# Minibinder mutations against a putative tRNA methyltransferase

An arginine on a target loop, flanked by a phenylalanine and a methionine, marks this site on a putative tRNA (cytidine(34)-2'-O)-methyltransferase. All structures here are computed models, and the binding outcomes are predicted from them, not measured.

Target sequence: MTSEPILNIVLYQPEIPQNTGNIGRTCTALNAKLWIVRPTGFRMDEKQLQRAGLDYWQHLQWEAADSWDHLLPRIPSDRLWIFTKFASQAYTAPHYQPGDWLLFGSESSGLPASLREKFASQCVSVSMPGPVRSLNLSVTVGIAAYEAYRQFSLA

Starting binder sequence: SKAEKEYEKNKKRVKRNLELLKETAEKLKEAKKNAGDDKELKKAIEKYEKLTKELQKKLKEMKKGKKYDEKEVDEIDDLAFGLYMFATVNQ

In silico complex, binder last:
Amino acid sequence: MTSEPILNIVLYQPEIPQNTGNIGRTCTALNAKLWIVRPTGFRMDEKQLQRAGLDYWQHLQWEAADSWDHLLPRIPSDRLWIFTKFASQAYTAPHYQPGDWLLFGSESSGLPASLREKFASQCVSVSMPGPVRSLNLSVTVGIAAYEAYRQFSLA
Amino acid sequence: SKAEKEYEKNKKRVKRNLELLKETAEKLKEAKKNAGDDKELKKAIEKYEKLTKELQKKLKEMKKGKKYDEKEVDEIDDLAFGLYMFATVNQ
């Protein structure tokens, strides 16, 4: 199935391969494209993956970018939503549209402050009213992507 | 020292990869059950089950010998990630 992806899910320098894999399955389920911004905390040499046939799965669209600066020019500036616990805007507040870009930070370090500041009006958070400091990355992506999908279903 | 730090780094990488490949093996079993009549997918799953076992054996030998060649660990890292992705999306 090679239809136009309904979302672009971007992982900024992911560190834990299990989270990336679980997010990949979420992307496959939603017909979302997975973007991985290097460097990663695990190796993913595309050439070696291609030689083993492990870069191909017809239901998952994915792409790696060498850096945020290389990927950014491809993103419509008003369709980017940045998920960070530091945002005051709730993740449910944006009016998500098909093809939107959702950016998530690394497991240990999140996103650079300069990046968050540049896109401050587009930063959103998933609230954690209980006594935890963070949610697992794949859980956060699932919550965010399915909220966007929920809104698409109402339109 | 640099040698001690590199040893500890690669030791952690091997441990992480063994955990990842254990999950991969479990997911490949589920993917095989769910493959239905897709002969090409079944062949790929069987190929990757064999590769997963081969990589697990190599990593266990490195751990047992306490000798971690970085280039070999690098190659296994790439393959382990790809196998995990394949298994996860097909389970």

The 91-residue binder meets the target mainly through helix 3, with additional contacts from helices 1 and 2. Each step mutates the current lead, initially the starting binder, and is compared with it.

## 1. D74Y and F81Y

Together, D74Y and F81Y rank far lower. On helix 3, D74 forms a salt bridge with target R43, while F81 lies against target P17, T20, F42 and M44. The variant has no reliable pose. Losing the charge pair or pushing a hydroxyl into a largely nonpolar patch could each be responsible.

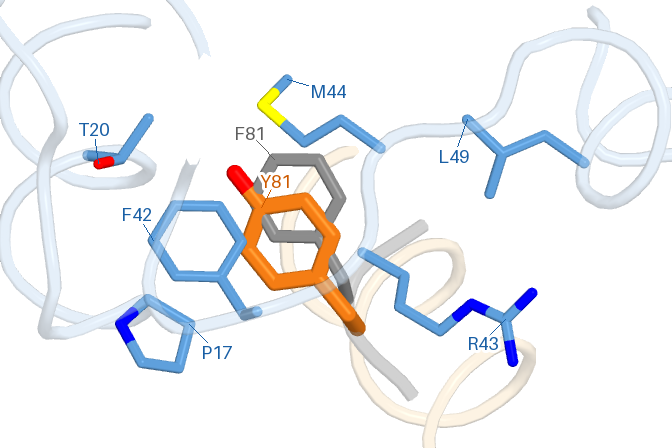
F81Y near target P17, T20, F42 and M44, with the old side chain gray, the new one orange and target residues blue. Only one of the repeated predictions is pictured each time, with dashes for its possible hydrogen bonds; the discussion ignores those that don't recur across predictions.

## 2. M85Y and V89Y

M85Y with V89Y is expected to hurt. Both sit on helix 3, where M85 rests on target T20 and G21, and V89 touches target W57 and makes a backbone hydrogen bond to R25. Two aromatic rings may be too bulky here, though the modeled placement is too uncertain to tell.

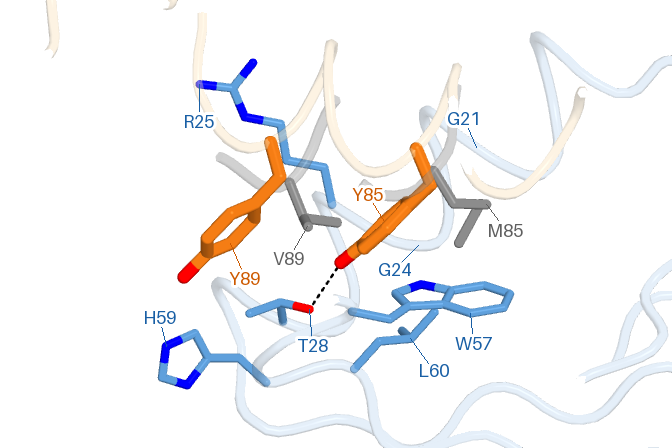
M85Y and V89Y beside target G21, R25 and W57.

## 3. L20M and Y84R

The pair L20M and Y84R ranks far worse. L20 on helix 1 covers target P17 and Q18. Y84 on helix 3 lies over target Q18 and G21 and hydrogen-bonds to N22. Both replacements are more flexible and might cover this surface poorly, but no dependable pose emerges to separate their effects.

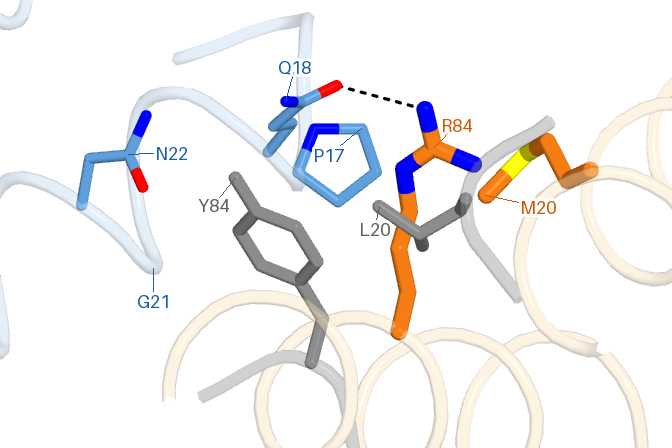
L20M and Y84R around target P17, Q18, G21 and N22.

## 4. F81K

F81K is predicted to destabilize the complex greatly. It puts a charged chain in place of the ring that meets target P17, T20, F42 and M44. The new contacts cannot be modeled with confidence, but burying a charge there is probably costly.

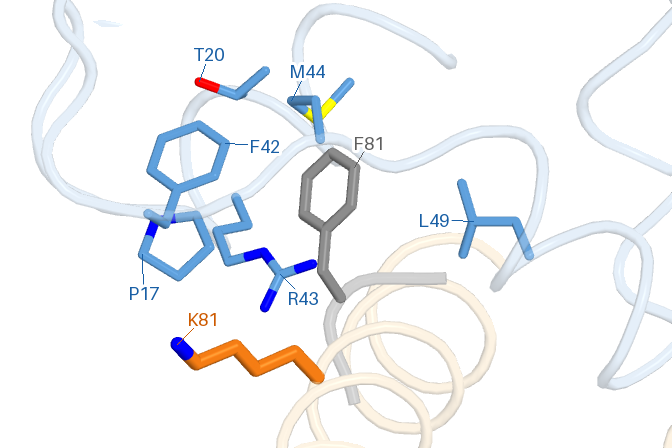
F81K facing target P17, T20, F42 and M44.

## 5. Y48F and D77E

With Y48F and D77E, the design ranks far higher. On helix 2, F48 keeps the tyrosine's contact with target L54 but gives up its hydrogen bonds to the backbone of A52 and G53. On helix 3, the longer E77 still lies against target R43 and adds a hydrogen bond to its backbone. Binder D78 loses its bonds to the backbone of target M44 and D45.

Better reach at 77 or a less polar ring at 48 could explain the gain, and neither is tested alone. Both mutations enter the current lead.

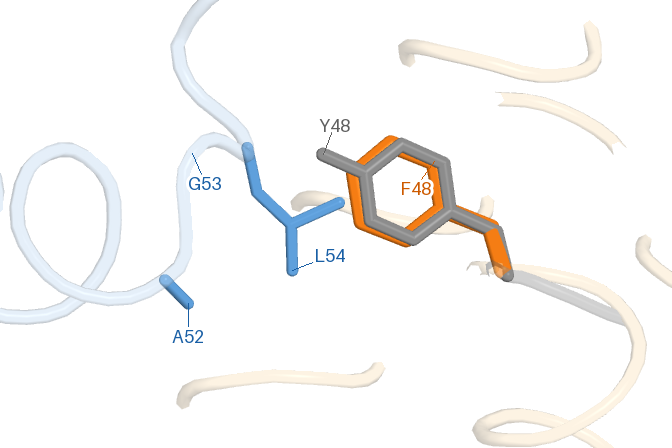
Y48F next to target A52, G53 and L54.

## 6. D78S

D78S is expected to help and is carried forward. The helix 3 aspartate touches target R43 and D45, forming a salt bridge with R43. Serine trades that bridge for a hydrogen bond to the D45 backbone, and a small neutral group plausibly sits more easily beside this acidic residue. Elsewhere, binder E75 gains contact with target Q48, and binder D74 loses its backbone hydrogen bond to R43.

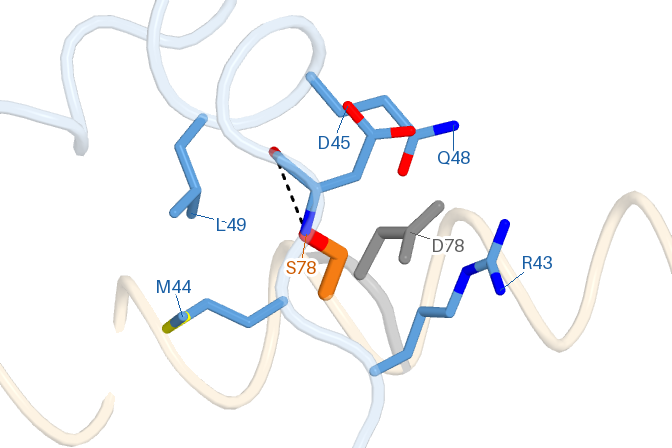
D78S beside target R43, M44 and D45.

## 7. S78R

S78R ranks much lower. Arginine spreads over target R43, M44, D45 and Q48 and hydrogen-bonds to Q48, but it loses serine's backbone bond and brings a positive charge close to R43. Binder F81 also leaves target W57 as binder F86 meets it. Repulsion and crowding seem to outweigh the wider contact.

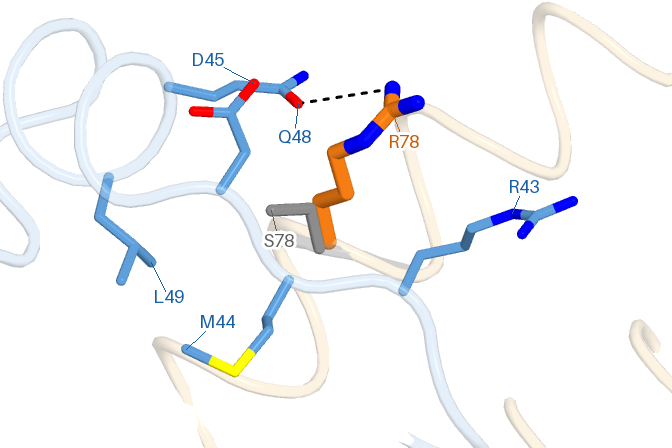
S78R among target R43, M44, D45 and Q48.

## 8. E75R and S78T

Combining E75R and S78T leaves the ranking about level, so neither is kept. Position 75 on helix 3 touches target Q48 with either charge. T78 preserves the bond to the target D45 backbone and adds contact with M44 and L49, without an evident net benefit.

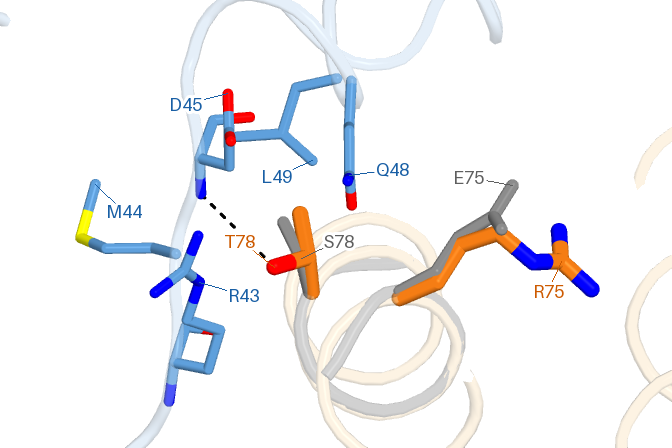
E75R and S78T near target R43, D45, Q48 and L49.

## 9. E75T and M85W

E75T plus M85W is expected to hurt badly. T75 no longer holds contact with target Q48. Where M85 meets target T20, G21 and W57, tryptophan keeps T20 and reaches L34, I36, L60 and W62. The binder shifts, losing the backbone hydrogen bond from its G82 to target W57 and the contact of its T88 with G21. The large ring may force this movement, although T75 could contribute.

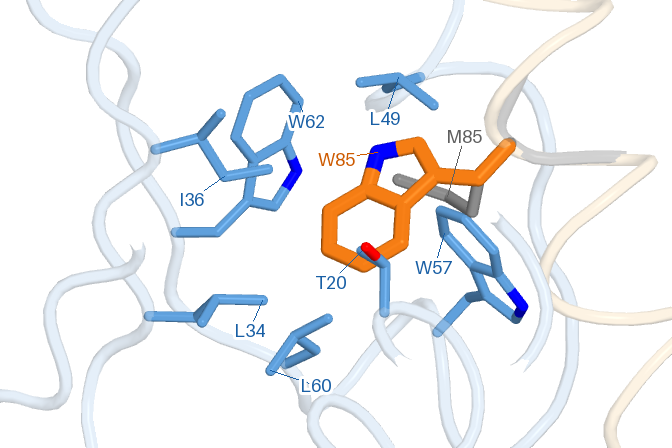
M85W with target T20, L34, I36, L60 and W62, the earlier binder overlaid on the new pose.

## 10. L79E

L79E makes little difference to the ranking and is not retained. This helix 3 residue exchanges contact with target Q48 for A52, while binder S78 moves from R43 toward M44 and Q48. A nonpolar side chain appears unnecessary at 79.

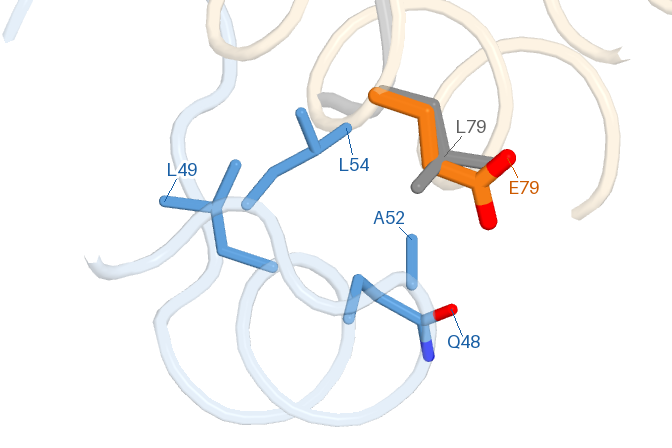
L79E near target Q48 and A52.

## 11. E23V and E77F

Introducing E23V and E77F is predicted to destabilize the complex. On helix 1, valine loses the hydrogen bond and contact that E23 makes with target Q18. F77 still touches target R43 but loses the bond to its backbone and the contact with F42. Either missing polar interaction could account for the drop.

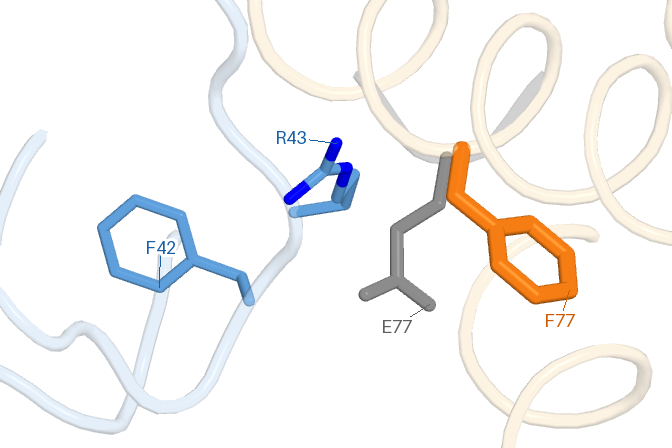
E77F beside target F42 and R43.

## 12. F48Y and S78E

F48Y with S78E ranks worse. Y48 recovers its hydrogen bonds to the backbone of target A52 and G53. E78 forms a salt bridge with target R43 and a hydrogen bond to Q48, but it loses serine's backbone bond and sits near the like charge of D45. This fits a preference for small neutral residues at 78, though restoring the tyrosine may also cost something.

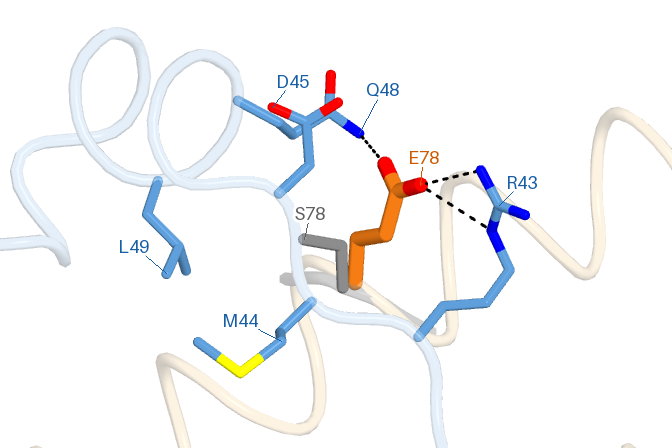
S78E among target R43, D45 and Q48.

## 13. L83E

L83E has little predicted effect, and the current lead stands. Leucine and glutamate at this helix 3 position both touch target L54. Glutamate's methylene groups may be enough to maintain the contact.

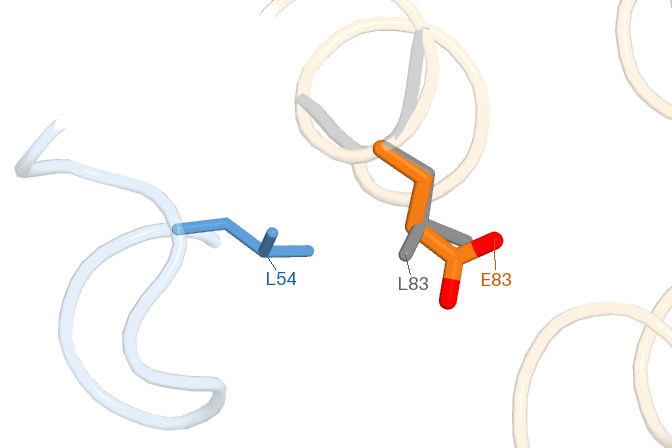
L83E against target L54.

## 14. E75Y

E75Y ranks about the same and is left out. Tyrosine meets target Q48 as glutamate does, while binder E23 loses some contact with target Q18. Position 75 seems to accept quite different long side chains.

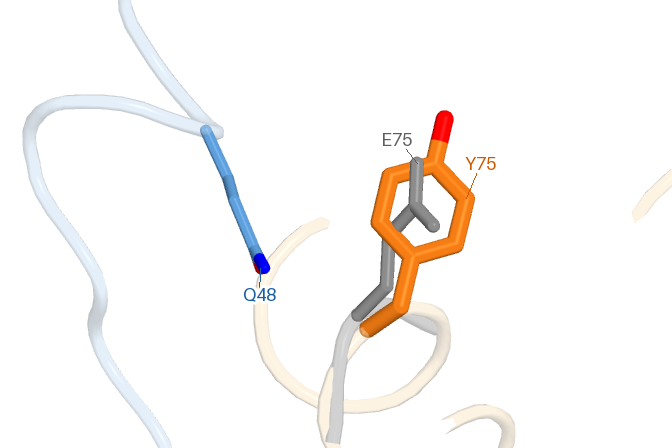
E75Y next to target Q48.

## 15. D38N and S78T

D38N and S78T are predicted to be roughly neutral together, and neither is adopted. D38, in a binder loop, only grazes target Q58, and asparagine makes no lasting contact. T78 hydrogen-bonds to target Q48 and the backbone of R43 and D45, and touches M44 and L49. Again, its extra contacts bring no clear gain.

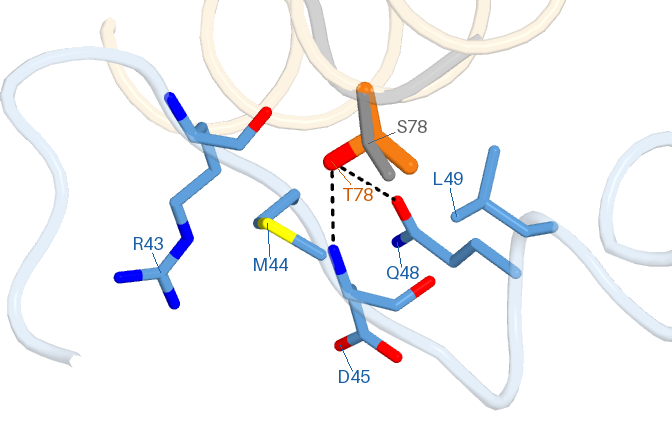
S78T beside target R43, D45, Q48 and L49.

## 16. K47Y

K47Y ranks far lower. K47 on helix 2 only brushes target A52, yet the tyrosine variant cannot be placed reliably. So slight a contact does not explain the result.

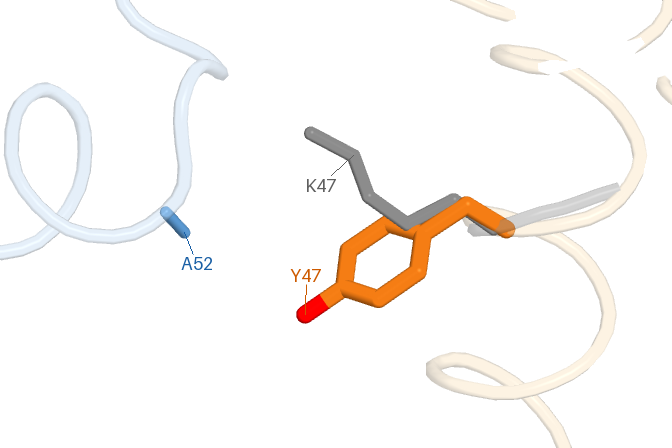
K47Y near target A52, with the variant overlaid on the earlier design's pose.

## The resulting design

The best design carries Y48F, D77E and D78S. It ranks far higher than the start, and its interface is modeled with confidence.

Final binder sequence: SKAEKEYEKNKKRVKRNLELLKETAEKLKEAKKNAGDDKELKKAIEKFEKLTKELQKKLKEMKKGKKYDEKEVDEIESLAFGLYMFATVNQ

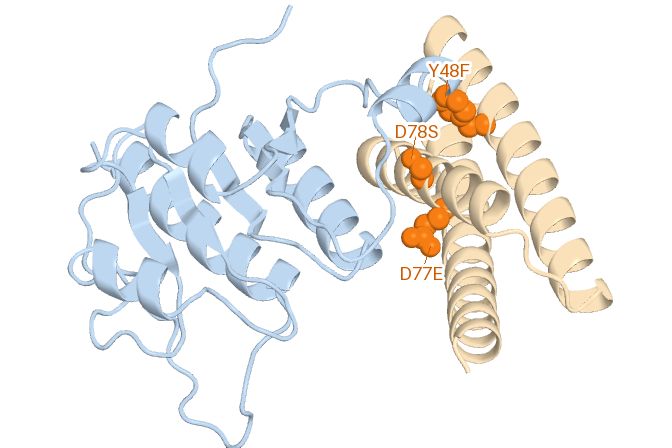
The final complex, with the target pale blue, the binder pale orange and side chains that differ from the start as orange spheres.

## What the target wants

The predictions favor a nonpolar center on binder helix 3, with F81 against target P17, T20, F42, M44 and W57, and the flexible M85 against T20, G21 and W57. Lysine at 81 fares badly, and variants with aromatics at 85 rank lower, though these always carry a second mutation.

Along the target's R43–D45 loop, the models favor hydrogen bonds to the backbone. Binder position 78 suits a small neutral hydroxyl residue, serine or probably threonine, rather than a charge of either sign. Glutamate at 77 and phenylalanine at 48, against target L54, are favored as a pair.

Binder L20, E23 and Y84 around target Q18, along with D74 at R43 and V89 at R25, are best preserved, although the evidence comes only from paired mutations. Positions 75, 79 and 83 appear more tolerant, while tyrosine at 47 is predicted to hurt despite its peripheral location.